Test yourself: what makes a nanobody fit this DUF5050 domain-containing protein?

Target, a DUF5050 domain-containing protein from Dehalococcoidia bacterium: MNADGTGVVNLTNHPETDFFPSWSADSKKLAFVSQRDGNREIYVMNADGSKQTRLTNNDSSDEWPAWSSDGQHIAFTSRRDGNEEIYMMSPDGSNQTNLTNHPADDSYADWSPKSEGGNS
Starting binder, a nanobody of 119 residues: QVKLQESGGGLVQPGGSLRLSCASSVPVSSALITGWYRQAPGKQRELVAGILDSGHPLYADSVKGRFTISRDDAKNTVFLQMNSLTTEDTAVYYCNAIYSLPGSLPSYWGQGTQVTVSS

The predicted pose of the binder on its target:
Amino acid sequence: MNADGTGVVNLTNHPETDFFPSWSADSKKLAFVSQRDGNREIYVMNADGSKQTRLTNNDSSDEWPAWSSDGQHIAFTSRRDGNEEIYMMSPDGSNQTNLTNHPADDSYADWSPKSEGGNS
Amino acid sequence: QVKLQESGGGLVQPGGSLRLSCASSVPVSSALITGWYRQAPGKQRELVAGILDSGHPLYADSVKGRFTISRDDAKNTVFLQMNSLTTEDTAVYYCNAIYSLPGSLPSYWGQGTQVTVSS
């Protein structure tokens, strides 16, 4: 897999629209950028190219996906809030969170799931 | 509590280079992502670069090819090598670290270091 995205073409068959690949640490999943649906969004697929699934859906560009080491998060850059910022999401596309403006919450123990779940 | 300390800022001429350091009071490899952000007067804070716990870097488009983020786990430090600087890079640069704990993503910021690019 090349940093310029040339290796992803062999798996997705969308050469002019797919780039910026990032493999999960276990090598079972590949996150990548595609503009097959009009604008740059993050997709994921299996290592063999199957189950290509769109993870992000907005009017701005989402780019440069990268997996956390345990495979539980995908970081990416997004302009959805006007400025280019780092977002984080679950591998299925849920819980997309702007990390640039994410508040420090080590003082917010009461929103922890074990404390009744009122805000969780 | 995580403490982050930036250093390496200063005055530099256009075309010059600087290397910023972000020293962490805890292992930098334990952060889900450590990043550099910057804020120029009258502008919103913006991404410069980030590095995941996996070592994978992320860059804003405006700095790709000129800036390099890296991590030295033995020194508990994240670096930003800034080359080919222009006046548009003048800002206060902040280090940020995000951790993944059960049910939360605690976030920590350094105090910032000034970078001024001026002839």

Residues are numbered sequentially along each chain as shown, so the nanobody's numbers may differ from standard antibody numbering. The target sequence may be one domain of a longer protein. Every structure and every outcome below is computed from predicted models; nothing has been measured in a laboratory.

The site on the target combines strand residues, such as Ala66, Ala75, Ile86 and Met88, with loop residues, such as Trp64, Ser68, Ser69, His73 and Leu99. It is therefore partly greasy and partly polar, with acidic Glu84 and Glu85 and basic Arg79 nearby. In the starting model, the binder's Leu32 and Ile33 (CDR1) cover the target's His73, Met88 and Ile86. In CDR2, the binder's Leu52 and Leu58 lie against Ala66, Trp64, Ala75 and Ile86, while its Asp53 and Ser54 meet the polar stretch from Trp67 to Ser69. The binder's Ile98, in CDR3, rests on Leu99, and its framework Asp61 forms a salt bridge with Arg79.

Each question below changes the parent, meaning the best design so far. Try to guess the outcome before reading the answer.

Q: The first mutant carries the replacement P106V in CDR3, exchanging a rigid proline for a branched, greasy valine. How does it fare?

A: It is computed to be unfavorable, and the parent stays. Pro106 only grazes the target's Asp106 in the parent, so little direct contact is at stake. The mutant has no pose reliable enough to read contacts from. Loss of proline's rigidity may matter, but the contacts cannot show it.

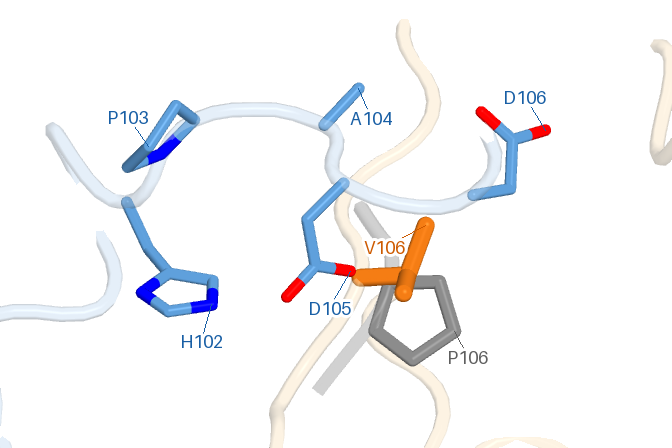
P106V, with the old side chain in gray, the new one in orange and target residues including His102, Asp105 and Asp106 in blue; the mutant is laid onto the earlier pose. Only one of the repeated predictions is pictured each time, with dashes for its possible hydrogen bonds; the text goes by what most predictions agree on, which may be fewer bonds.

Q: The next mutant has S104K, also in CDR3, where a small polar side chain becomes a long, positively charged one. What does the added charge do?

A: It is computed to be neutral, and the parent is kept. Neither Ser104 nor Lys104 holds a lasting contact with the target, which fits the lack of any clear effect.

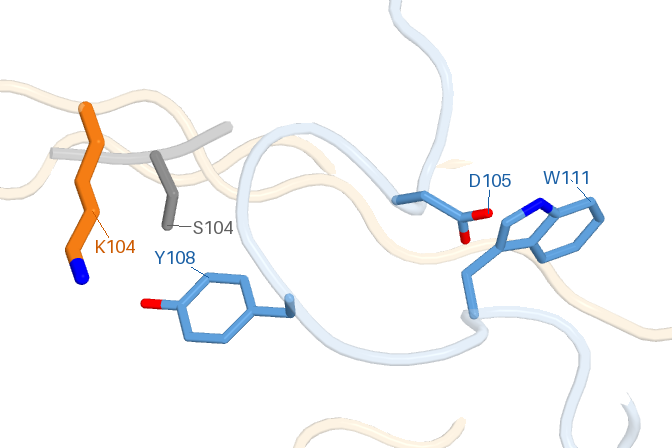
S104K, with the target's Asp105, Tyr108 and Trp111 drawn.

Q: S107T adds one methyl group to a small polar residue in CDR3. Does the extra bulk count?

A: The replacement is computed to be neutral, so the parent does not change. Ser107 lightly touches the target's His102 and Asp105, whereas Thr107 lightly touches Pro103 in a somewhat shifted pose. One slight contact takes the place of others, and the side chain stays small and polar.

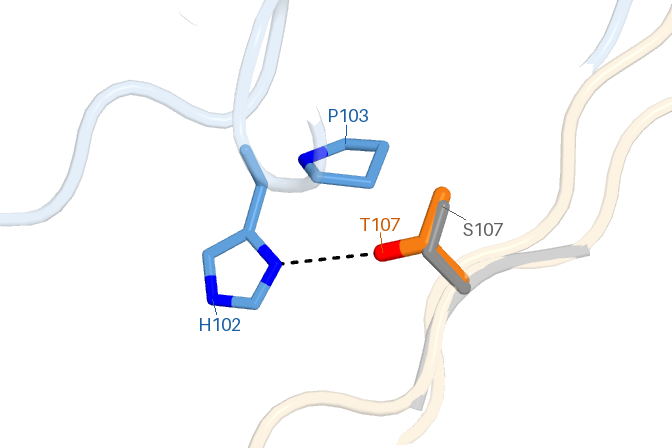
S107T, with the target's His102 and Pro103; the old binder is laid onto the new pose.

Q: S100K places a long, charged side chain at another CDR3 position. Is that a better use of lysine?

A: This mutant, too, is computed to be neutral, and the parent remains. Ser100 makes only slight contact with the target's His73, while Lys100 lies firmly against it. More contact here brings no visible gain, perhaps because a charged lysine has no opposite charge among its listed contacts.

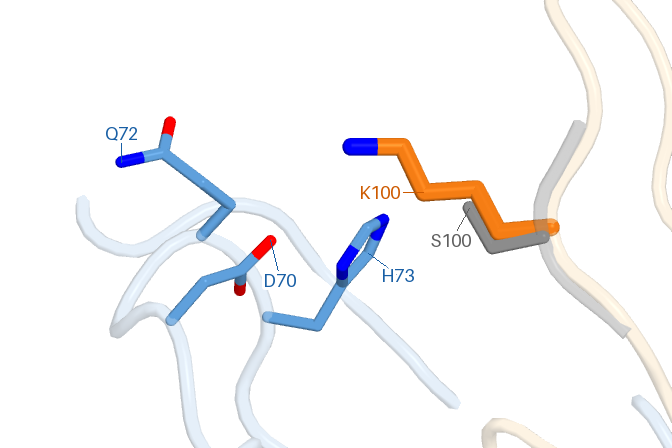
S100K, with the target's Asp70, Gln72 and His73; the old binder is laid onto the new pose.

Q: Two replacements now come together: D53N in CDR2, which removes a negative charge, and I98E in CDR3, which puts one in place of a greasy side chain. What is the joint result?

A: The pair is computed to be unfavorable and is not carried forward. In the parent, Asp53 sits against the target's Ser68 and Ser69 and hydrogen-bonds to Ser69, both to its side chain and to its backbone. Ile98 rests on Leu99. The mutant yields no dependable pose, so its contacts cannot be compared. A charged glutamate is a poor chemical match for Leu99, but the two replacements are never separated, so neither can be blamed alone.

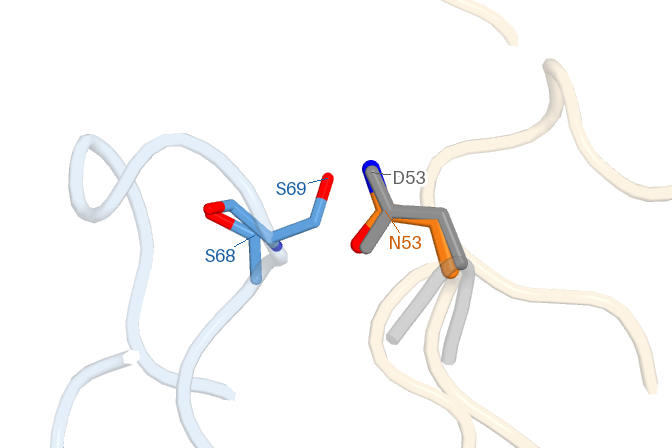
D53N, with the target's Ser68 and Ser69; the mutant is laid onto the earlier pose.

Q: S54T, in CDR2, keeps the hydroxyl group and adds a methyl. What follows?

A: It is computed to be favorable, and this mutant becomes the new parent. Ser54 hydrogen-bonds to the backbone of the target's Trp67 and lies against Ser69. Thr54 keeps the contact with Ser69 but loses that hydrogen bond, and the pose shifts. The contacts at this position therefore do not explain the gain.

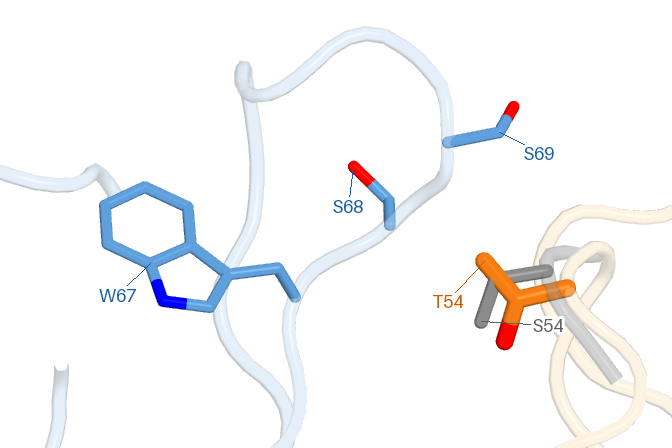
S54T, with the target's Trp67, Ser68 and Ser69.

Q: L58W, also in CDR2, replaces a medium-sized greasy side chain with a large aromatic one. Is there room for it?

A: The replacement is computed to be favorable, and it is carried forward into the parent. Leu58 touches only the target's Trp64 in the previous model. Trp58 covers Trp64, Ala66, Ala75, Thr77 and Ile86, and its side chain also hydrogen-bonds to the backbone of Trp64. The pose shifts, and the binder's Leu52 gives up Ala75 while Leu105 gains Met88. The larger aromatic surface probably suits this mostly greasy patch.

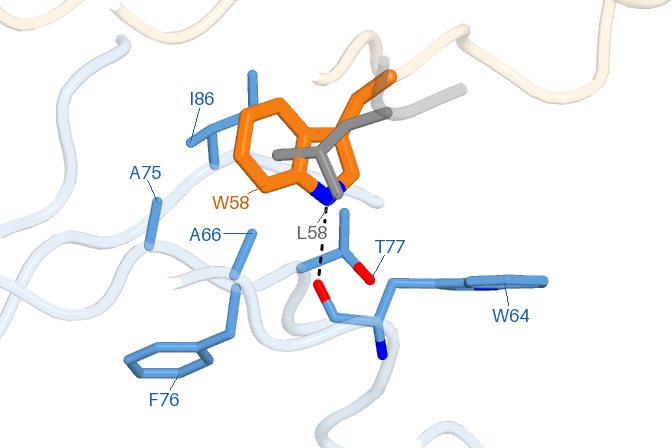
L58W, with target residues including Trp64, Ala66, Ala75 and Ile86.

Q: L105V trims a greasy CDR3 side chain while keeping it greasy. Does the smaller version serve as well?

A: It is computed to be unfavorable, and the parent stands. Leu105 reaches the target's His73, Met88 and His102, and its backbone hydrogen-bonds to His102. Val105 keeps only Met88. A new hydrogen bond between the binder's Tyr37 and the target's Thr100 does not make up the difference. The shorter side chain probably covers too little.

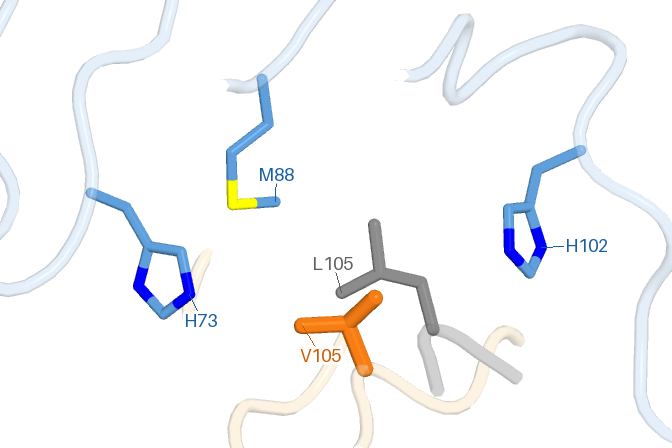
L105V, with the target's His73, Met88 and His102.

Q: T54L returns to position 54 in CDR2 and exchanges a polar side chain for a larger greasy one. What does that do?

A: It is computed to be unfavorable, so the parent keeps Thr54. Both side chains lie against the target's Ser68 and Ser69, so the contact list at this position is unchanged. Elsewhere, the binder's Leu52 gains Trp67, but Leu105 loses Met88. A likely reason is polarity: leucine has no hydroxyl to offer a pair of serines.

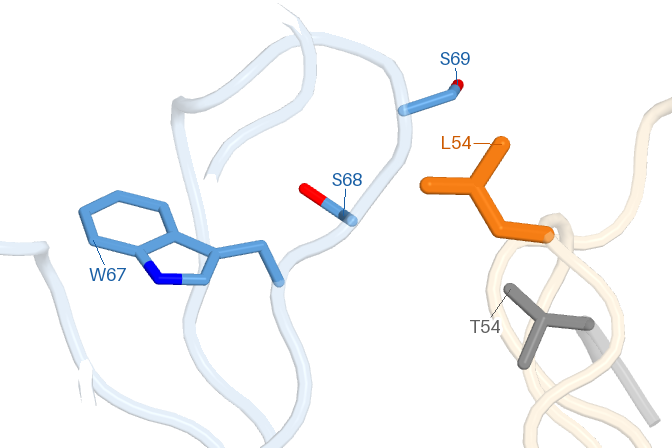
T54L, with the target's Trp67, Ser68 and Ser69.

Q: Y59I, near the end of CDR2, swaps a polar aromatic residue for a greasy branched one. Is the aromatic ring needed?

A: The mutant is computed to be neutral, and the parent is retained. Tyr59 scarcely meets the target's Glu84, and Ile59 meets nothing lastingly. Two contacts elsewhere also disappear, from the binder's Leu52 to Ser68 and from its Ser107 to His102, yet no clear penalty appears.

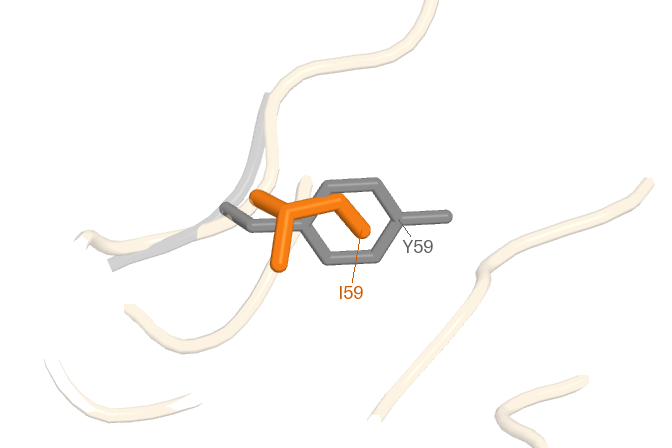
Y59I, with no target residue close enough to be drawn.

Q: L105Y goes back to position 105 in CDR3, this time with a larger aromatic side chain that carries a hydroxyl. Does size help here?

A: No; it is computed to be unfavorable, and the parent keeps Leu105. Tyr105 still lies against the target's His73 and Met88 and adds a hydrogen bond to His73. It loses the contact with His102 and the backbone hydrogen bond to that residue, and the pose shifts. Since valine also gave up both links to His102, leucine's intermediate size may be what suits this spot.

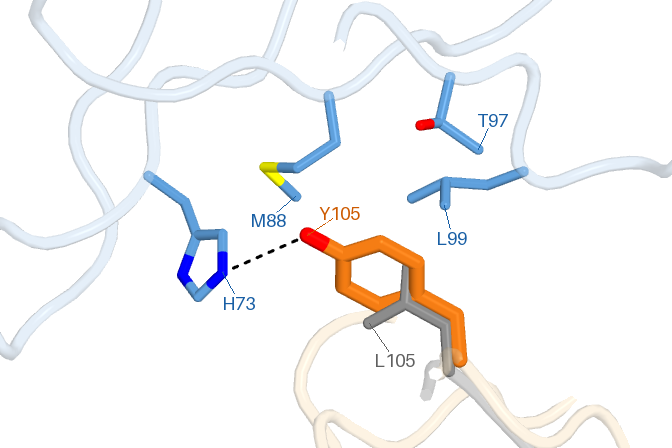
L105Y, with the target's His73, Met88, Thr97 and Leu99; the old binder is laid onto the new pose.

Q: Another pair arrives together: P57T in CDR2, exchanging a rigid residue for a polar one, and L101R in CDR3, exchanging a greasy residue for a positively charged one. How does the pair do?

A: It is computed to be favorable, and both replacements pass into the new parent. Yet neither position holds a lasting contact with the target, before or after. The only listed change is a loss, the binder's Leu52 leaving Ser68. The contacts do not explain the gain, and nothing shows how the two replacements share it.

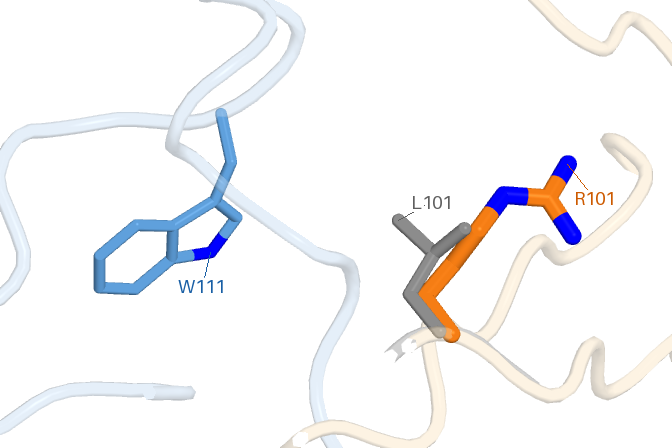
L101R, with the target's Trp111.

Q: G50H and S107T are now combined. The first puts a bulky ring where CDR2 has a glycine, and the second is the small CDR3 change met earlier. What happens?

A: The mutant is computed to be strongly unfavorable, and the parent is unchanged. Residue 50 lightly touches the target's Ile86 either way, and residue 107 stays against His102 either way. The damage appears elsewhere as the pose shifts: the binder's Ile33 loses Leu99, Thr54 loses Ser68, and Trp58 loses its hydrogen bond to the backbone of Trp64. S107T alone was neutral in an earlier parent, which hints that the bulky histidine is the larger problem, though this pair does not prove it.

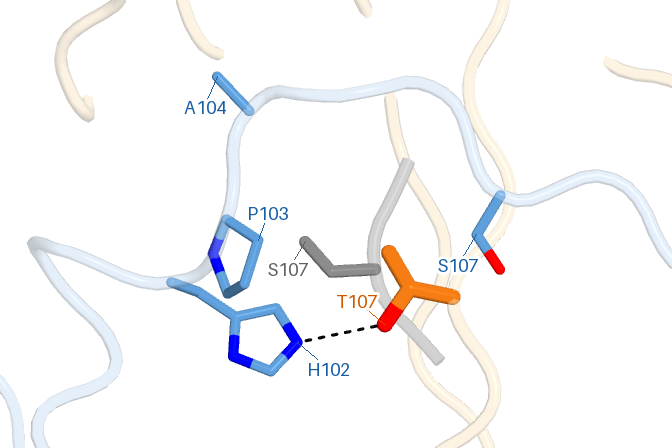
S107T, with the target's His102, Pro103, Ala104 and Ser107.

Q: S107N gives the same CDR3 position a longer polar side chain. Can it do more there?

A: It is computed to be neutral, and the parent keeps Ser107. Asn107 stays against the target's His102 and adds a hydrogen bond from its side chain to the backbone of His102. The binder's Leu105 also gains contact with His102. These extra contacts bring no clear predicted benefit.

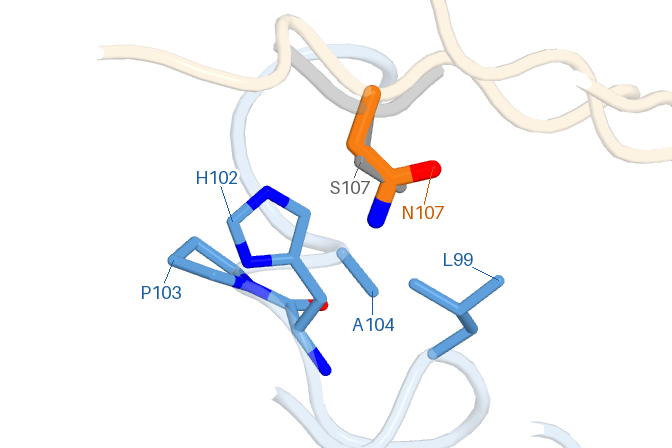
S107N, with the target's Leu99, His102, Pro103 and Ala104.

Q: L52Y, in CDR2, turns a medium-sized greasy side chain into a large aromatic one with a hydroxyl. Does this patch accept another big ring?

A: It is computed to be strongly unfavorable, and the parent is kept. Leu52 rests on the target's Ala66. Tyr52 touches both Trp64 and Ala66 and hydrogen-bonds to the backbone of Trp64, so it makes more contacts than leucine did. The binder, however, settles into a different pose. Tyrosine may simply be too large for the parent's arrangement.

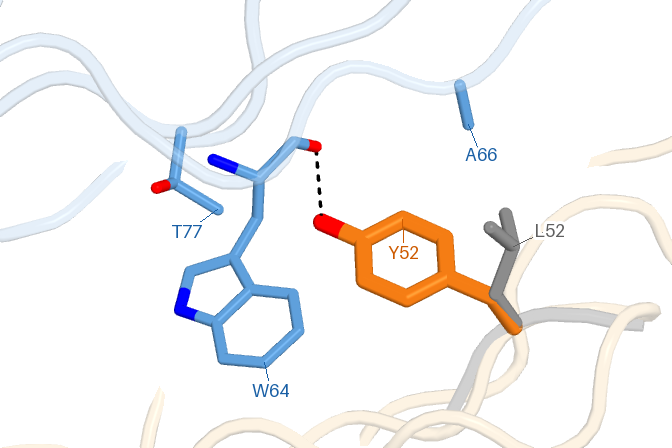
L52Y, with the target's Trp64, Ala66 and Thr77; the old binder is laid onto the new pose.

Q: W58L restores the starting design's residue at position 58, now among the parent's other changes. Does the tryptophan still matter?

A: The reversal is computed to be unfavorable, and Trp58 stays in the parent. Leu58 keeps the target's Trp64 and Ile86 but loses Ala66, Ala75, Thr77 and the hydrogen bond to the backbone of Trp64. The binder's Leu52 regains Ala75, and its Asp61 gains a backbone hydrogen bond to Glu84, without closing the gap. This again suggests that broad aromatic cover is useful here.

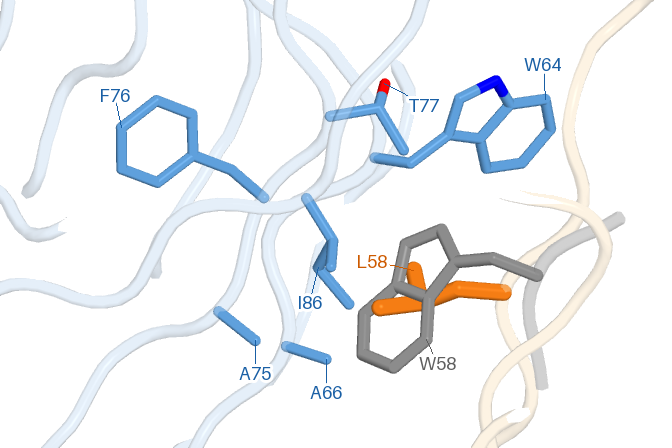
W58L, with target residues including Trp64, Ala66, Ala75 and Ile86.

Q: L32M, in CDR1, exchanges one greasy side chain for a longer, more flexible one. Is it an even trade?

A: It is computed to be unfavorable, so the parent keeps Leu32. Met32 holds on to the target's His73 and Met88 and adds Ser68. At the same time, the binder's Asp53 and Thr54 both lose their contact with Ser68. Methionine may be crowding these polar neighbors out, so that a local gain costs more than it brings.

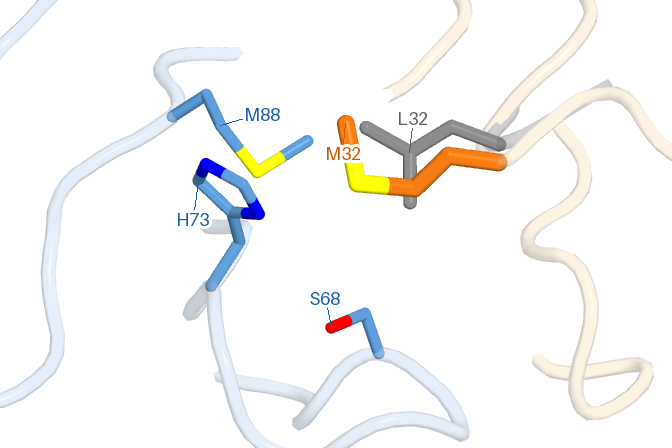
L32M, with the target's Ser68, His73 and Met88.

Q: L52S and S107T come as a pair. The first makes a greasy CDR2 position small and polar, and the second again adds a methyl in CDR3. What is the result?

A: The pair is computed to be unfavorable, and the parent stays as it is. Ser52 has no lasting contact, where Leu52 rested on the target's Ala66. Thr107 only skims Asp105, where Ser107 lay against His102. The binder's Ile33 also loses Ile86, Thr54 loses Ser68, and Leu105 loses its backbone hydrogen bond to His102. A small polar side chain is a weak match for Ala66, but the pair leaves the blame shared.

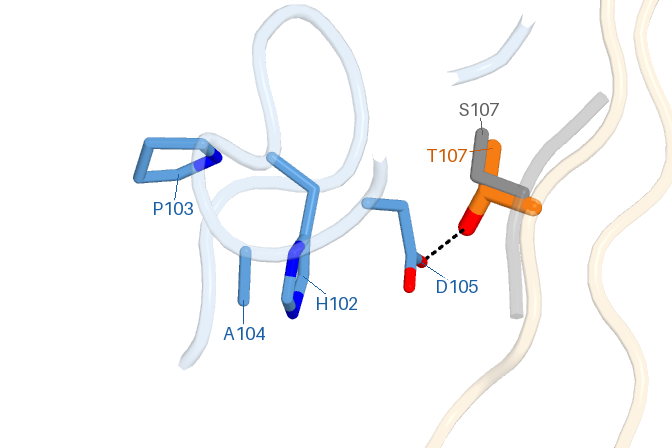
S107T, with the target's His102, Pro103, Ala104 and Asp105.

The parent that remains is the best design overall. It differs from the starting binder by S54T, P57T, L58W and L101R, and is computed to be strongly favorable against it, with moderate confidence in the predicted interface.

Best design: QVKLQESGGGLVQPGGSLRLSCASSVPVSSALITGWYRQAPGKQRELVAGILDTGHTWYADSVKGRFTISRDDAKNTVFLQMNSLTTEDTAVYYCNAIYSRPGSLPSYWGQGTQVTVSS

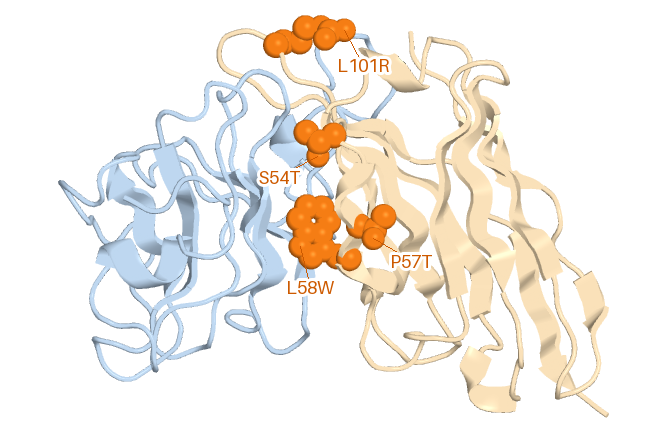
The whole final complex, with the target in pale blue, the binder in pale orange and the side chains that differ from the start as orange spheres.

What does this target want from a binder? The predictions favor a large aromatic residue at binder position 58, where tryptophan spreads over Trp64, Ala66, Ala75, Thr77 and Ile86; leucine does worse there in both comparisons. Around it, they favor medium-sized greasy side chains. Leucine at 105 outdoes both valine and tyrosine, leucine at 32 outdoes methionine, and leucine at 52 clearly outdoes tyrosine. Serine at 52 also fares worse, but was tried only alongside S107T.

Beside the target's Ser68 and Ser69, the predictions favor small polar residues. Threonine at 54 does better than serine or leucine, although contacts alone do not explain its edge over serine. Asp53, with its hydrogen bonds to Ser69, looks worth keeping, as does Ile98 against Leu99, but both were changed only together. Asp61, in a salt bridge with Arg79, was never tested.

Some positions seem tolerant. Single replacements at 59, 100, 104 and 107 change little, even when they add contacts. Pro106 is better left alone, for reasons the contacts do not reveal. P57T with L101R helps as a pair, with the credit undivided.

The predictions advise against bulk at position 50, with some doubt because G50H came with a partner, and against bulk at 52. They also advise against judging a replacement by its own contacts alone: L52Y and L32M both gain contacts locally, yet both are computed to be unfavorable as the pose or neighboring contacts change.